The starting design was a 66-residue helical minibinder set against a transcription elongation factor from Pseudomonadota.

Target sequence: MNPHIAHLTRHDVRRLMRLIDNMAPGSRDAEHLDRLIDKLQAGEELQPGVVPRDLVTMHSVALLFDMDSNRRMECTLVLPGDADASAGCISVLAPLGTALFGARVGDLIEVDLPSGMRHWRVESLLYQPEAAGDFDL

Starting binder: MIKLSEEQREELKEAFEIFYLYSTDEADLIRFVRKLLKKFGIKVDEESVKELVRRYNELMEKVRER

Computed backbone of the complex, before any changes:
């Protein structure tokens, strides 16, 4: 069985590579990039118009099931400048955001925090730009 | 310099950890911490807030290395 390879949209790969290229070397933001860079490098780039409907892409709205609290949370995956915890907008550079990027409905998401490991399941996608025809978002 | 009760200290640590799930951007973290300290009725200068954020970031990164 081949290792699981995340499939990523061309648009998302290009915009995230630009984000990384524009970051100051040696900043604290650079310390958060390793996981995102690994995902971008290990991922396989999809052609335009061939995007699975269960793929979490940039600006997707996912419904997550918090397996530790048994609560659901609605999350929007955003670029760092658009992060907003009160609106459920999660930066792709934050631990939860990086894990969500390129995930599929049904995936288990784990994040290690000082208080312990946290677990979510990607329950559904409420909005995916590509599925809605919002290809320029 | 920053005087927090034990309860306020615990509340800040917990709130920071949750916020960190959403954003690791230093400017966002500083704004968040300043807002919470203001809610506690504590006036602090920008450098004190930056140092507090730096300390919490170090805690978060230590766990990530495990």
């Amino acid at each position: 069985m081949n290792p699981h390879i995340a499939h990523l949209t061309r648009h998302d790969v290009r915009r995230l590579m630009r984000l990384i290229d524009n970051m100051a070397p040696g900043s604290r933001d650079a310390e958060h990039l390793d996981r995102l860079i690994d995902k971008l490098q290990a991922g396989e780039e999809l052609q335009p118009g061939v995007v699975p409907r269960d793929l979490v892409t940039m600006h997707s709205v996912a419904l997550l099931f918090d397996m530790d609290s048994n609560r659901r949370m609605e999350c929007t995956l955003v670029l760092p400048g658009d992060a907003d915890a009160s609106a459920g907008c999660i930066s792709v550079l934050a631990p939860l955001g990086t894990a969500l990027f390129g995930a599929r409905v049904g995936d288990l998401i784990e994040v290690d925090l000082p208080s312990g490991m946290r677990h979510w399941r990607v329950e559904s996608l409420l909005y995916q730009p590509e599925a809605a025809g919002d290809f320029d978002l | 310099m920053i005087k927090l009760s034990e309860e306020q200290r615990e509340e800040l640590k917990e709130a920071f950890e949750i916020f960190y799930l959403y954003s690791t951007d230093e400017a966002d973290l500083i704004r968040f911490v300043r807002k919470l300290l203001k809610k506690f009725g504590i006036k602090v200068d920008e450098e004190s807030v930056k140092e507090l954020v730096r300390r919490y970031n170090e805690l978060m990164e230590k766990v990530r290395e495990r």

All structures were computed rather than measured, as was every judgment of whether a swap strengthened, weakened or preserved binding.

The binder's first helix supplied the core of the interface. Its Glu17 hydrogen-bonded to target Ser115, its Leu21 nestled among target Leu96, Val111, Leu113 and Trp120, and its Tyr22 made a backbone hydrogen bond with target Ser91. The following loop lay beside target Asp29 and His32, while the third helix met both the helix bearing target His32 and the loop around target Pro114. Each step was made on the best design so far and compared with it, and only improvements were carried forward.

## Step 1: F19M

F19M left predicted affinity about the same. In the first helix, the binder's Phe19 had rested against target Ala85, which methionine only grazed. Close contact between that ring and the alanine seemed to contribute little.

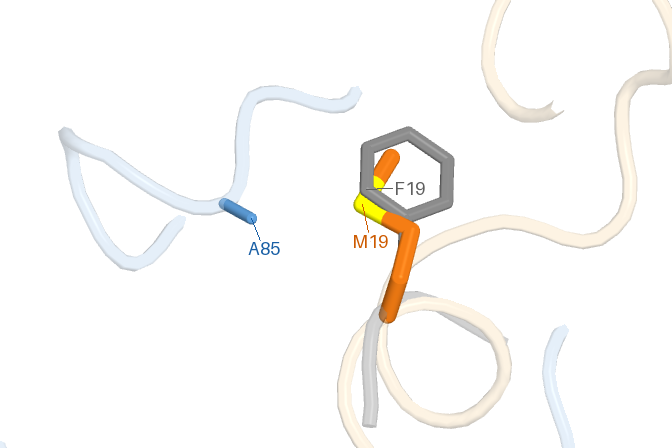
F19M beside target Ala85, with the old side chain gray, the new one orange and target residues blue. Only one of the repeated predictions is pictured each time, with dashes for its possible hydrogen bonds; the description keeps to bonds found in a majority of the models.

## Step 2: N57A

Predicted affinity held steady with N57A. Shortening this third-helix side chain removed its contact with target Arg28, while binder Glu61 gained a salt bridge to target Arg35. The two changes may have offset each other.

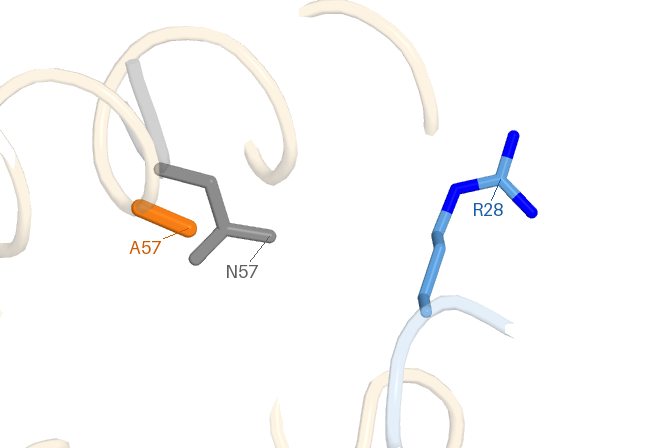
N57A with target Arg28.

## Step 3: D28E

With D28E, predicted affinity fell. Binder Asp28, in the second helix, had only brushed target Ala83. Glutamate keeps the charge and adds a methylene, but the variant could not be placed reliably, so the contacts left the loss unexplained.

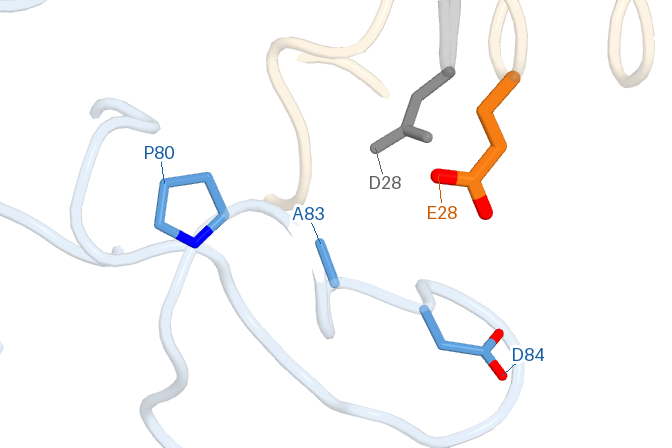
D28E near target Pro80, Ala83 and Asp84.

## Step 4: E17Q

Predicted affinity fell sharply with E17Q. The binder's Glu17 had lain along target Leu113, Pro114 and Ser115, hydrogen-bonding to the serine's backbone and side chain. The variant gave no trustworthy arrangement to inspect. Since glutamine is nearly the same size, the likely loss was the charged carboxylate, a better hydrogen-bond acceptor than an amide.

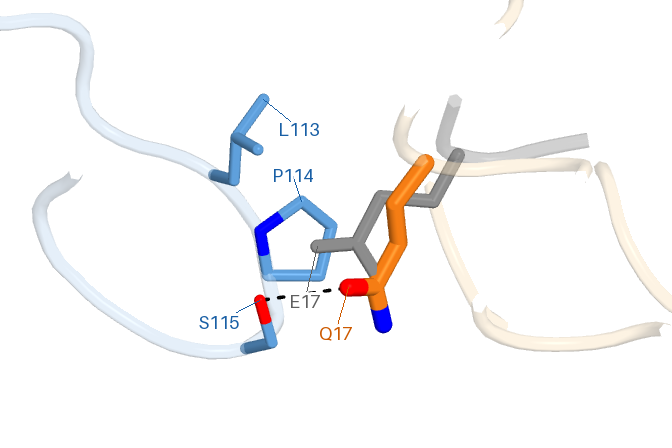
E17Q alongside target Leu113, Pro114 and Ser115.

## Step 5: M60F

M60F lowered predicted affinity. Binder Met60 had leaned on target Pro114 from the third helix. A rigid aromatic ring may have been too bulky there, although the variant's placement was too uncertain to confirm that.

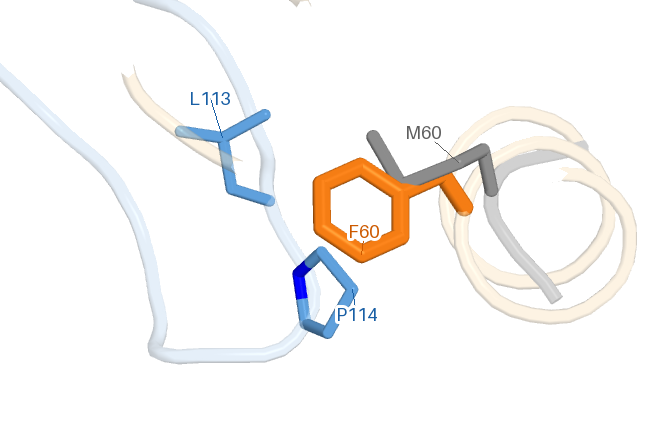
M60F with target Leu113 and Pro114.

## Step 6: M60I

Predicted affinity rose with M60I, and the swap was kept. Isoleucine made less contact with target Pro114 than methionine had. Elsewhere, binder Thr24 gained a hydrogen bond to target Asp29, and binder Tyr20 traded target His32 for Leu113. Although some other packing was lost, the compact, branched residue may have let the binder settle better as a whole.

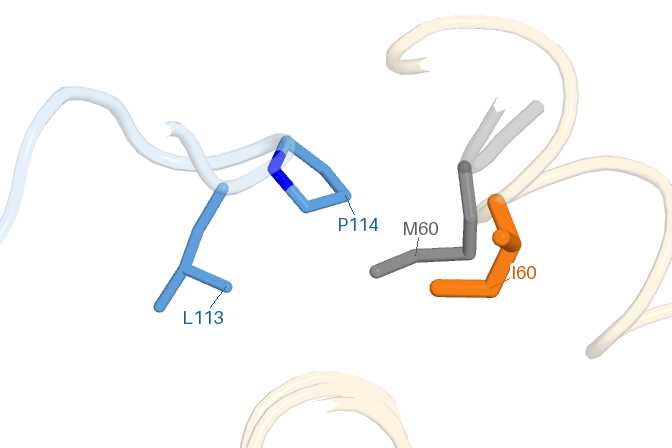
M60I with target Leu113 and Pro114.

## Step 7: E26P

E26P brought a large fall in predicted affinity. Binder Glu26, at the start of the second helix, had formed a salt bridge with target Arg28, whereas proline merely rested against it. Proline removes the charge and constrains the backbone, but the contacts alone did not establish why the cost was so high in this design.

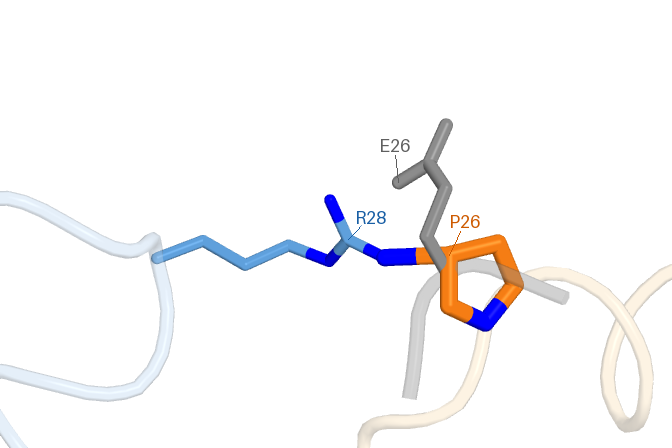
E26P beside target Arg28.

## Step 8: Y22V

Y22V made no appreciable difference to predicted affinity. Valine gave up the tyrosine's contacts with target Met73, Gly88 and Cys89, but retained Ala85, Ile90 and the backbone bond to Ser91. Binder Leu21 also gained a backbone bond to target Leu96. The ring therefore looked dispensable.

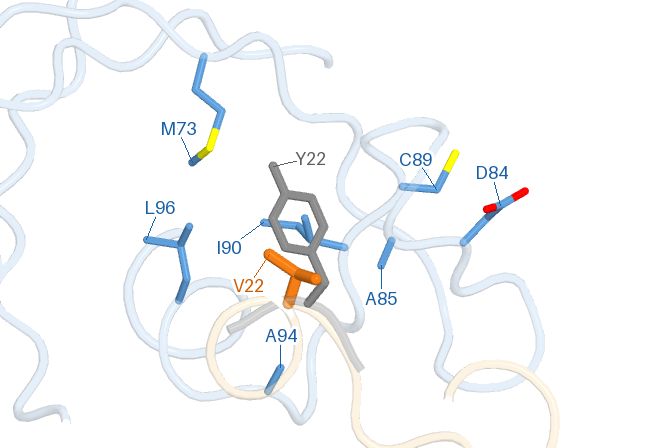
Y22V among target residues including Met73, Ala85, Cys89 and Ile90.

## Step 9: V63F

V63F raised predicted affinity and joined M60I in the best design so far. From the third helix, valine had touched target Leu113 and Pro114, and phenylalanine reached Asp112 as well. Target Leu96 gained a backbone bond with binder Leu21 and a contact with binder Tyr22. A hydrophobic side chain larger than valine may have helped seat both helices.

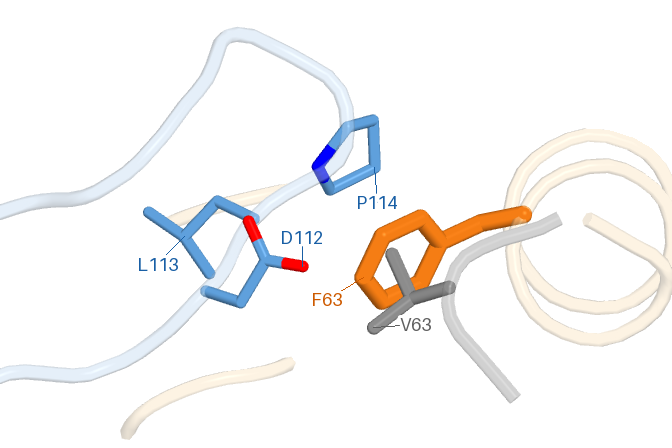
V63F against target Asp112, Leu113 and Pro114.

## Step 10: F32V

Predicted affinity dropped with F32V. The binder's Phe32 had reached from the second helix to target Ala85, while valine made no lasting contact. Binder Leu21 also lost target Leu113, and binder Asp28 lost a hydrogen bond to the backbone of target Asp84, suggesting that the ring supported the surrounding interface.

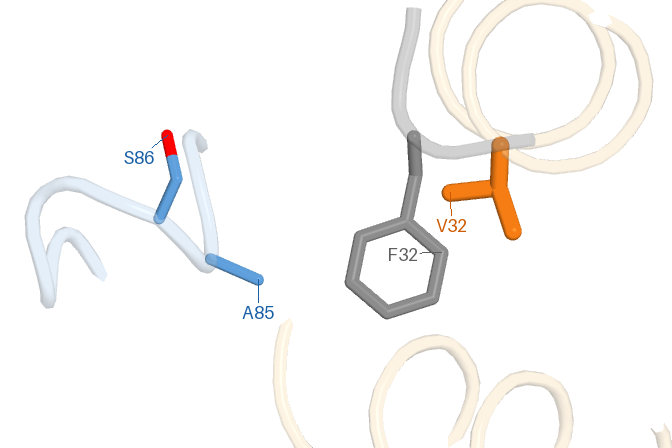
F32V near target Ala85 and Ser86.

## Step 11: T24S

After T24S, predicted affinity fell steeply. In the binder's loop, Thr24 had hydrogen-bonded to target Asp29 and fitted against His32, Leu93 and Ala94. Serine held only Asp29, and the binder shifted, breaking the backbone bond between its Leu21 and target Leu96. Threonine's extra methyl probably helped fix the loop against this partly nonpolar patch.

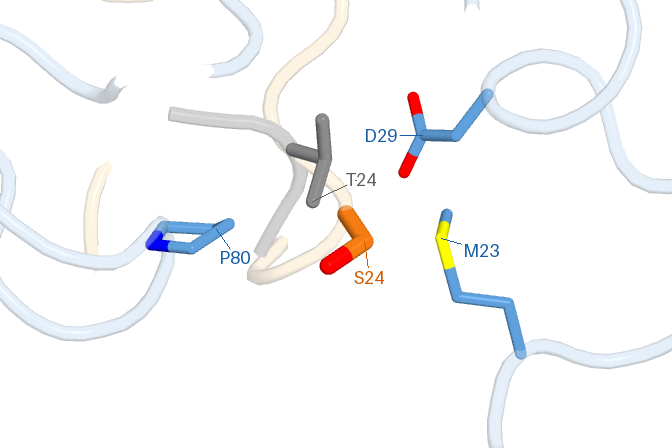
T24S with target Met23, Asp29 and Pro80, the old binder superimposed on the new pose.

## Step 12: Y22R

Predicted affinity rose with Y22R, which was carried forward. Arginine lost the ring's contacts with target Met73 and Leu96 but preserved those with Ala85 and Ile90, along with the backbone bond to Ser91. It also added a hydrogen bond to the backbone of target Ala85. Neither tyrosine nor valine had made that bond, so it was a plausible source of the gain.

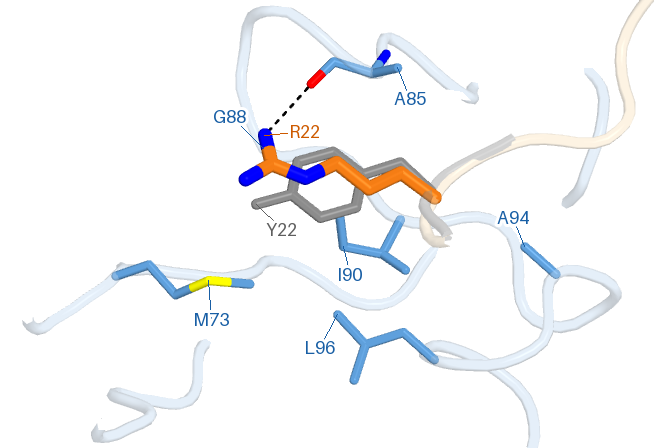
Y22R among target residues including Met73, Ala85, Ile90 and Leu96.

## Step 13: D28H

D28H sent predicted affinity far down. By now binder Asp28 lay against target Ala83 and Asp84 and hydrogen-bonded to the backbone of Ala85, despite the neighboring negative charge. Histidine met target Gly81 instead, and the binder moved, pulling its Tyr20 off target Pro95 and Leu113. Together with D28E, this suggested that the target loop suited a short carboxylate.

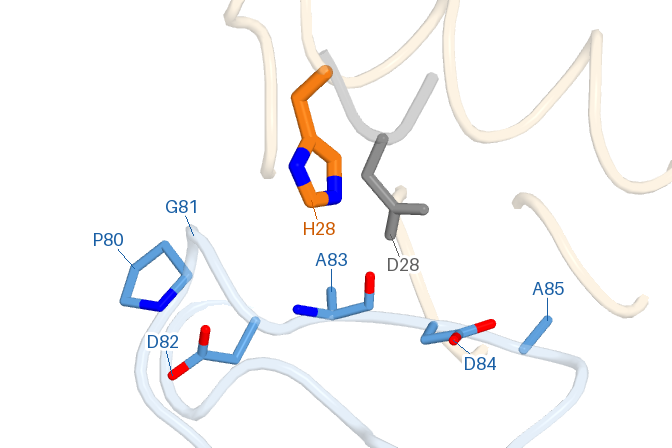
D28H beside the target stretch from Pro80 to Ala85.

## Step 14: D25S

Predicted affinity was essentially unchanged by D25S. The binder's loop residue Asp25 had sat close to target Asp29, and serine only skimmed Arg28, Asp29 and Pro80 of the target. Any repulsion between the two acids was apparently mild.

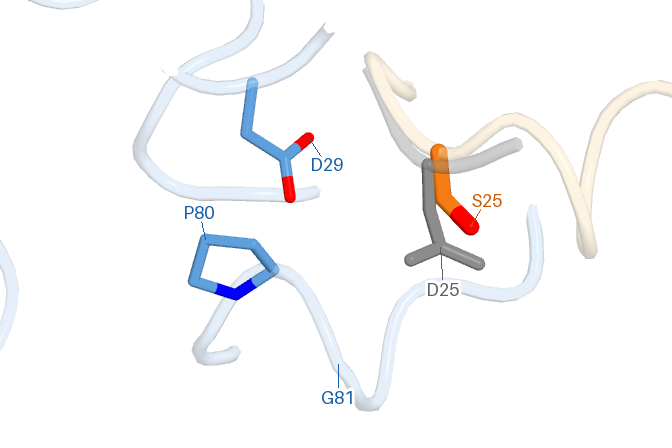
D25S near target Asp29, Pro80 and Gly81.

## Step 15: L59I

With L59I, predicted affinity stayed level. Binder Leu59, in the third helix, had touched target Pro114, whereas isoleucine had no consistent partner on the target. That contact appeared to be peripheral.

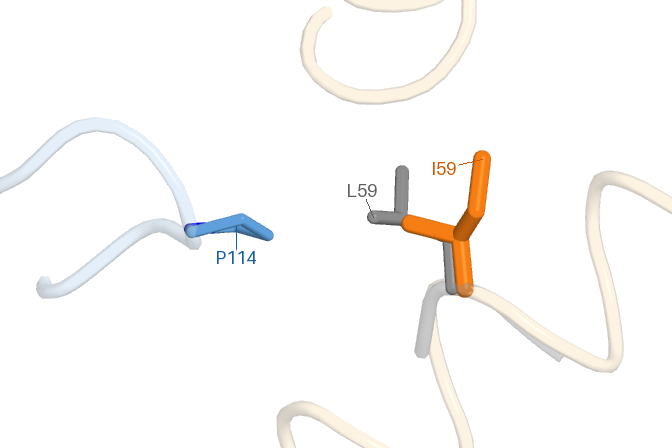
L59I with target Pro114.

## Step 16: L59M

L59M left predicted affinity about where it was. Flexible methionine maintained leucine's contact with target Pro114, apparently an even exchange of one nonpolar surface for another.

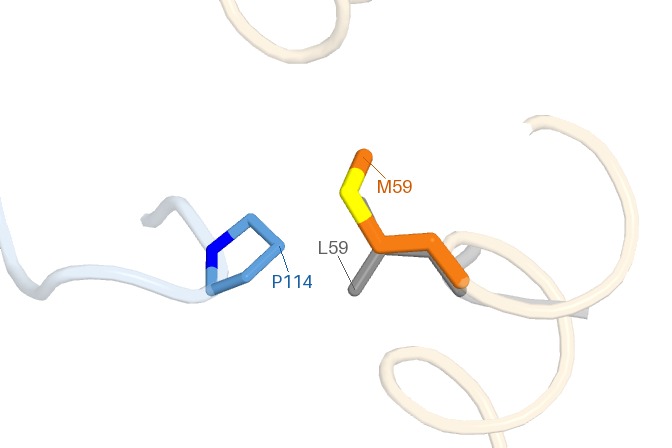
L59M with target Pro114.

## Step 17: L59Y

No clear change in predicted affinity followed L59Y. Tyrosine, like leucine, lay against target Pro114, and binder Tyr20 regained target His32. With branched, flexible and aromatic residues faring alike, position 59 looked tolerant, and leucine stayed.

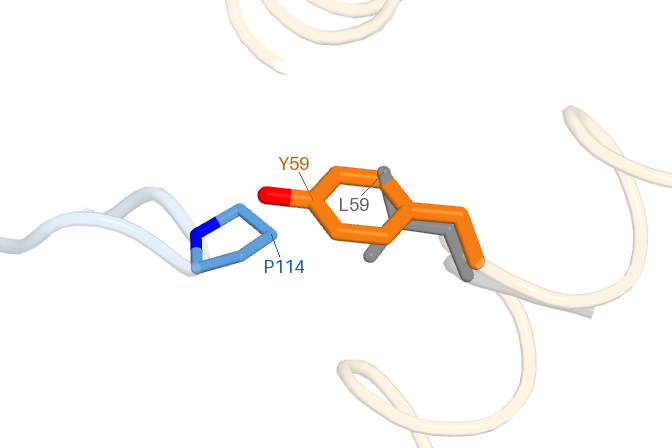
L59Y with target Pro114.

## Step 18: E26P

E26P, now made on a design carrying V63F and Y22R, left predicted affinity about the same. The salt bridge to target Arg28 disappeared again, and proline made no persistent contact. Binder Thr24 and Asp25 also eased away from target Asp29. The salt bridge was thus not essential, and the intervening swaps may have made the interface more forgiving than in step 7.

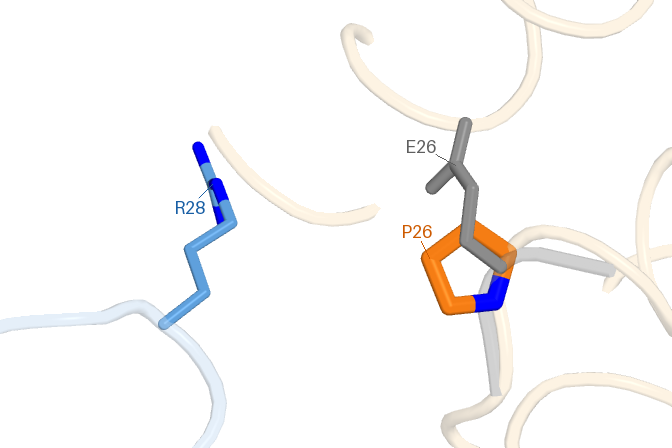
E26P beside target Arg28.

## Step 19: F63I

Predicted affinity barely moved with F63I. Isoleucine retained target Pro114 but not Asp112 or Leu113, and binder Glu17 lost some packing against the same loop. The ring's wider reach was therefore unlikely to be the whole explanation for step 9.

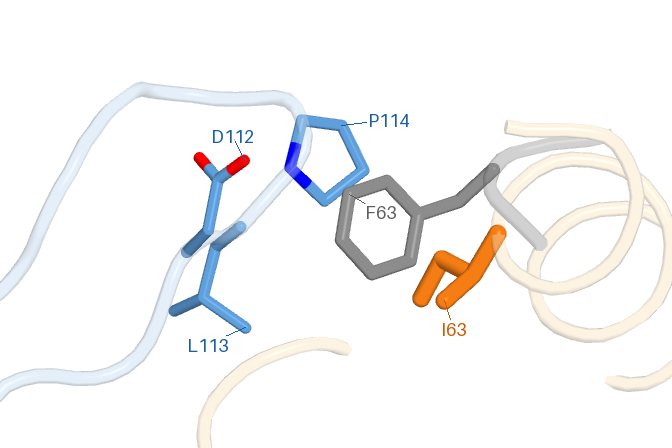
F63I against target Asp112, Leu113 and Pro114.

## The final design

The best design overall carried Y22R+M60I+V63F. Its predicted affinity was far above that of the start, and its interface was modelled with confidence.

Final binder: MIKLSEEQREELKEAFEIFYLRSTDEADLIRFVRKLLKKFGIKVDEESVKELVRRYNELIEKFRER

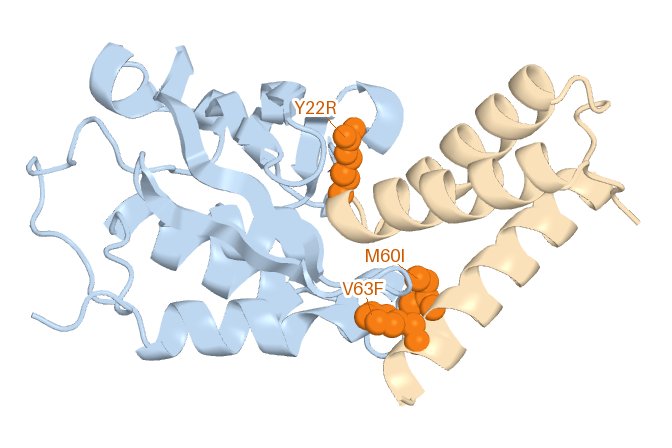
The final complex, with the target pale blue, the binder pale orange and the side chains changed by Y22R+M60I+V63F as orange spheres.

## What this target wants

The predictions favor a binder whose Glu17 hydrogen-bonds to target Ser115, whose Thr24 fits among target Asp29, His32, Leu93 and Ala94, and whose Asp28 engages the target from Ala83 to Ala85. Even conservative swaps at these positions lowered predicted affinity, so they are best avoided. Binder Leu21 occupied the hydrophobic patch around target Leu96 and Trp120, though it was never varied.

Around target Ala85, the models favor arginine at binder position 22, offering both packing and a hydrogen bond, and phenylalanine over the smaller valine at 32. Near target Pro114, they favor compact isoleucine at binder position 60, where phenylalanine should be avoided, and a sizeable hydrophobic residue at 63, either phenylalanine or isoleucine.

Binder positions 19, 25, 57 and 59 tolerated the swaps tried. Proline at 26 calls for caution, since its predicted cost depended on the rest of the design.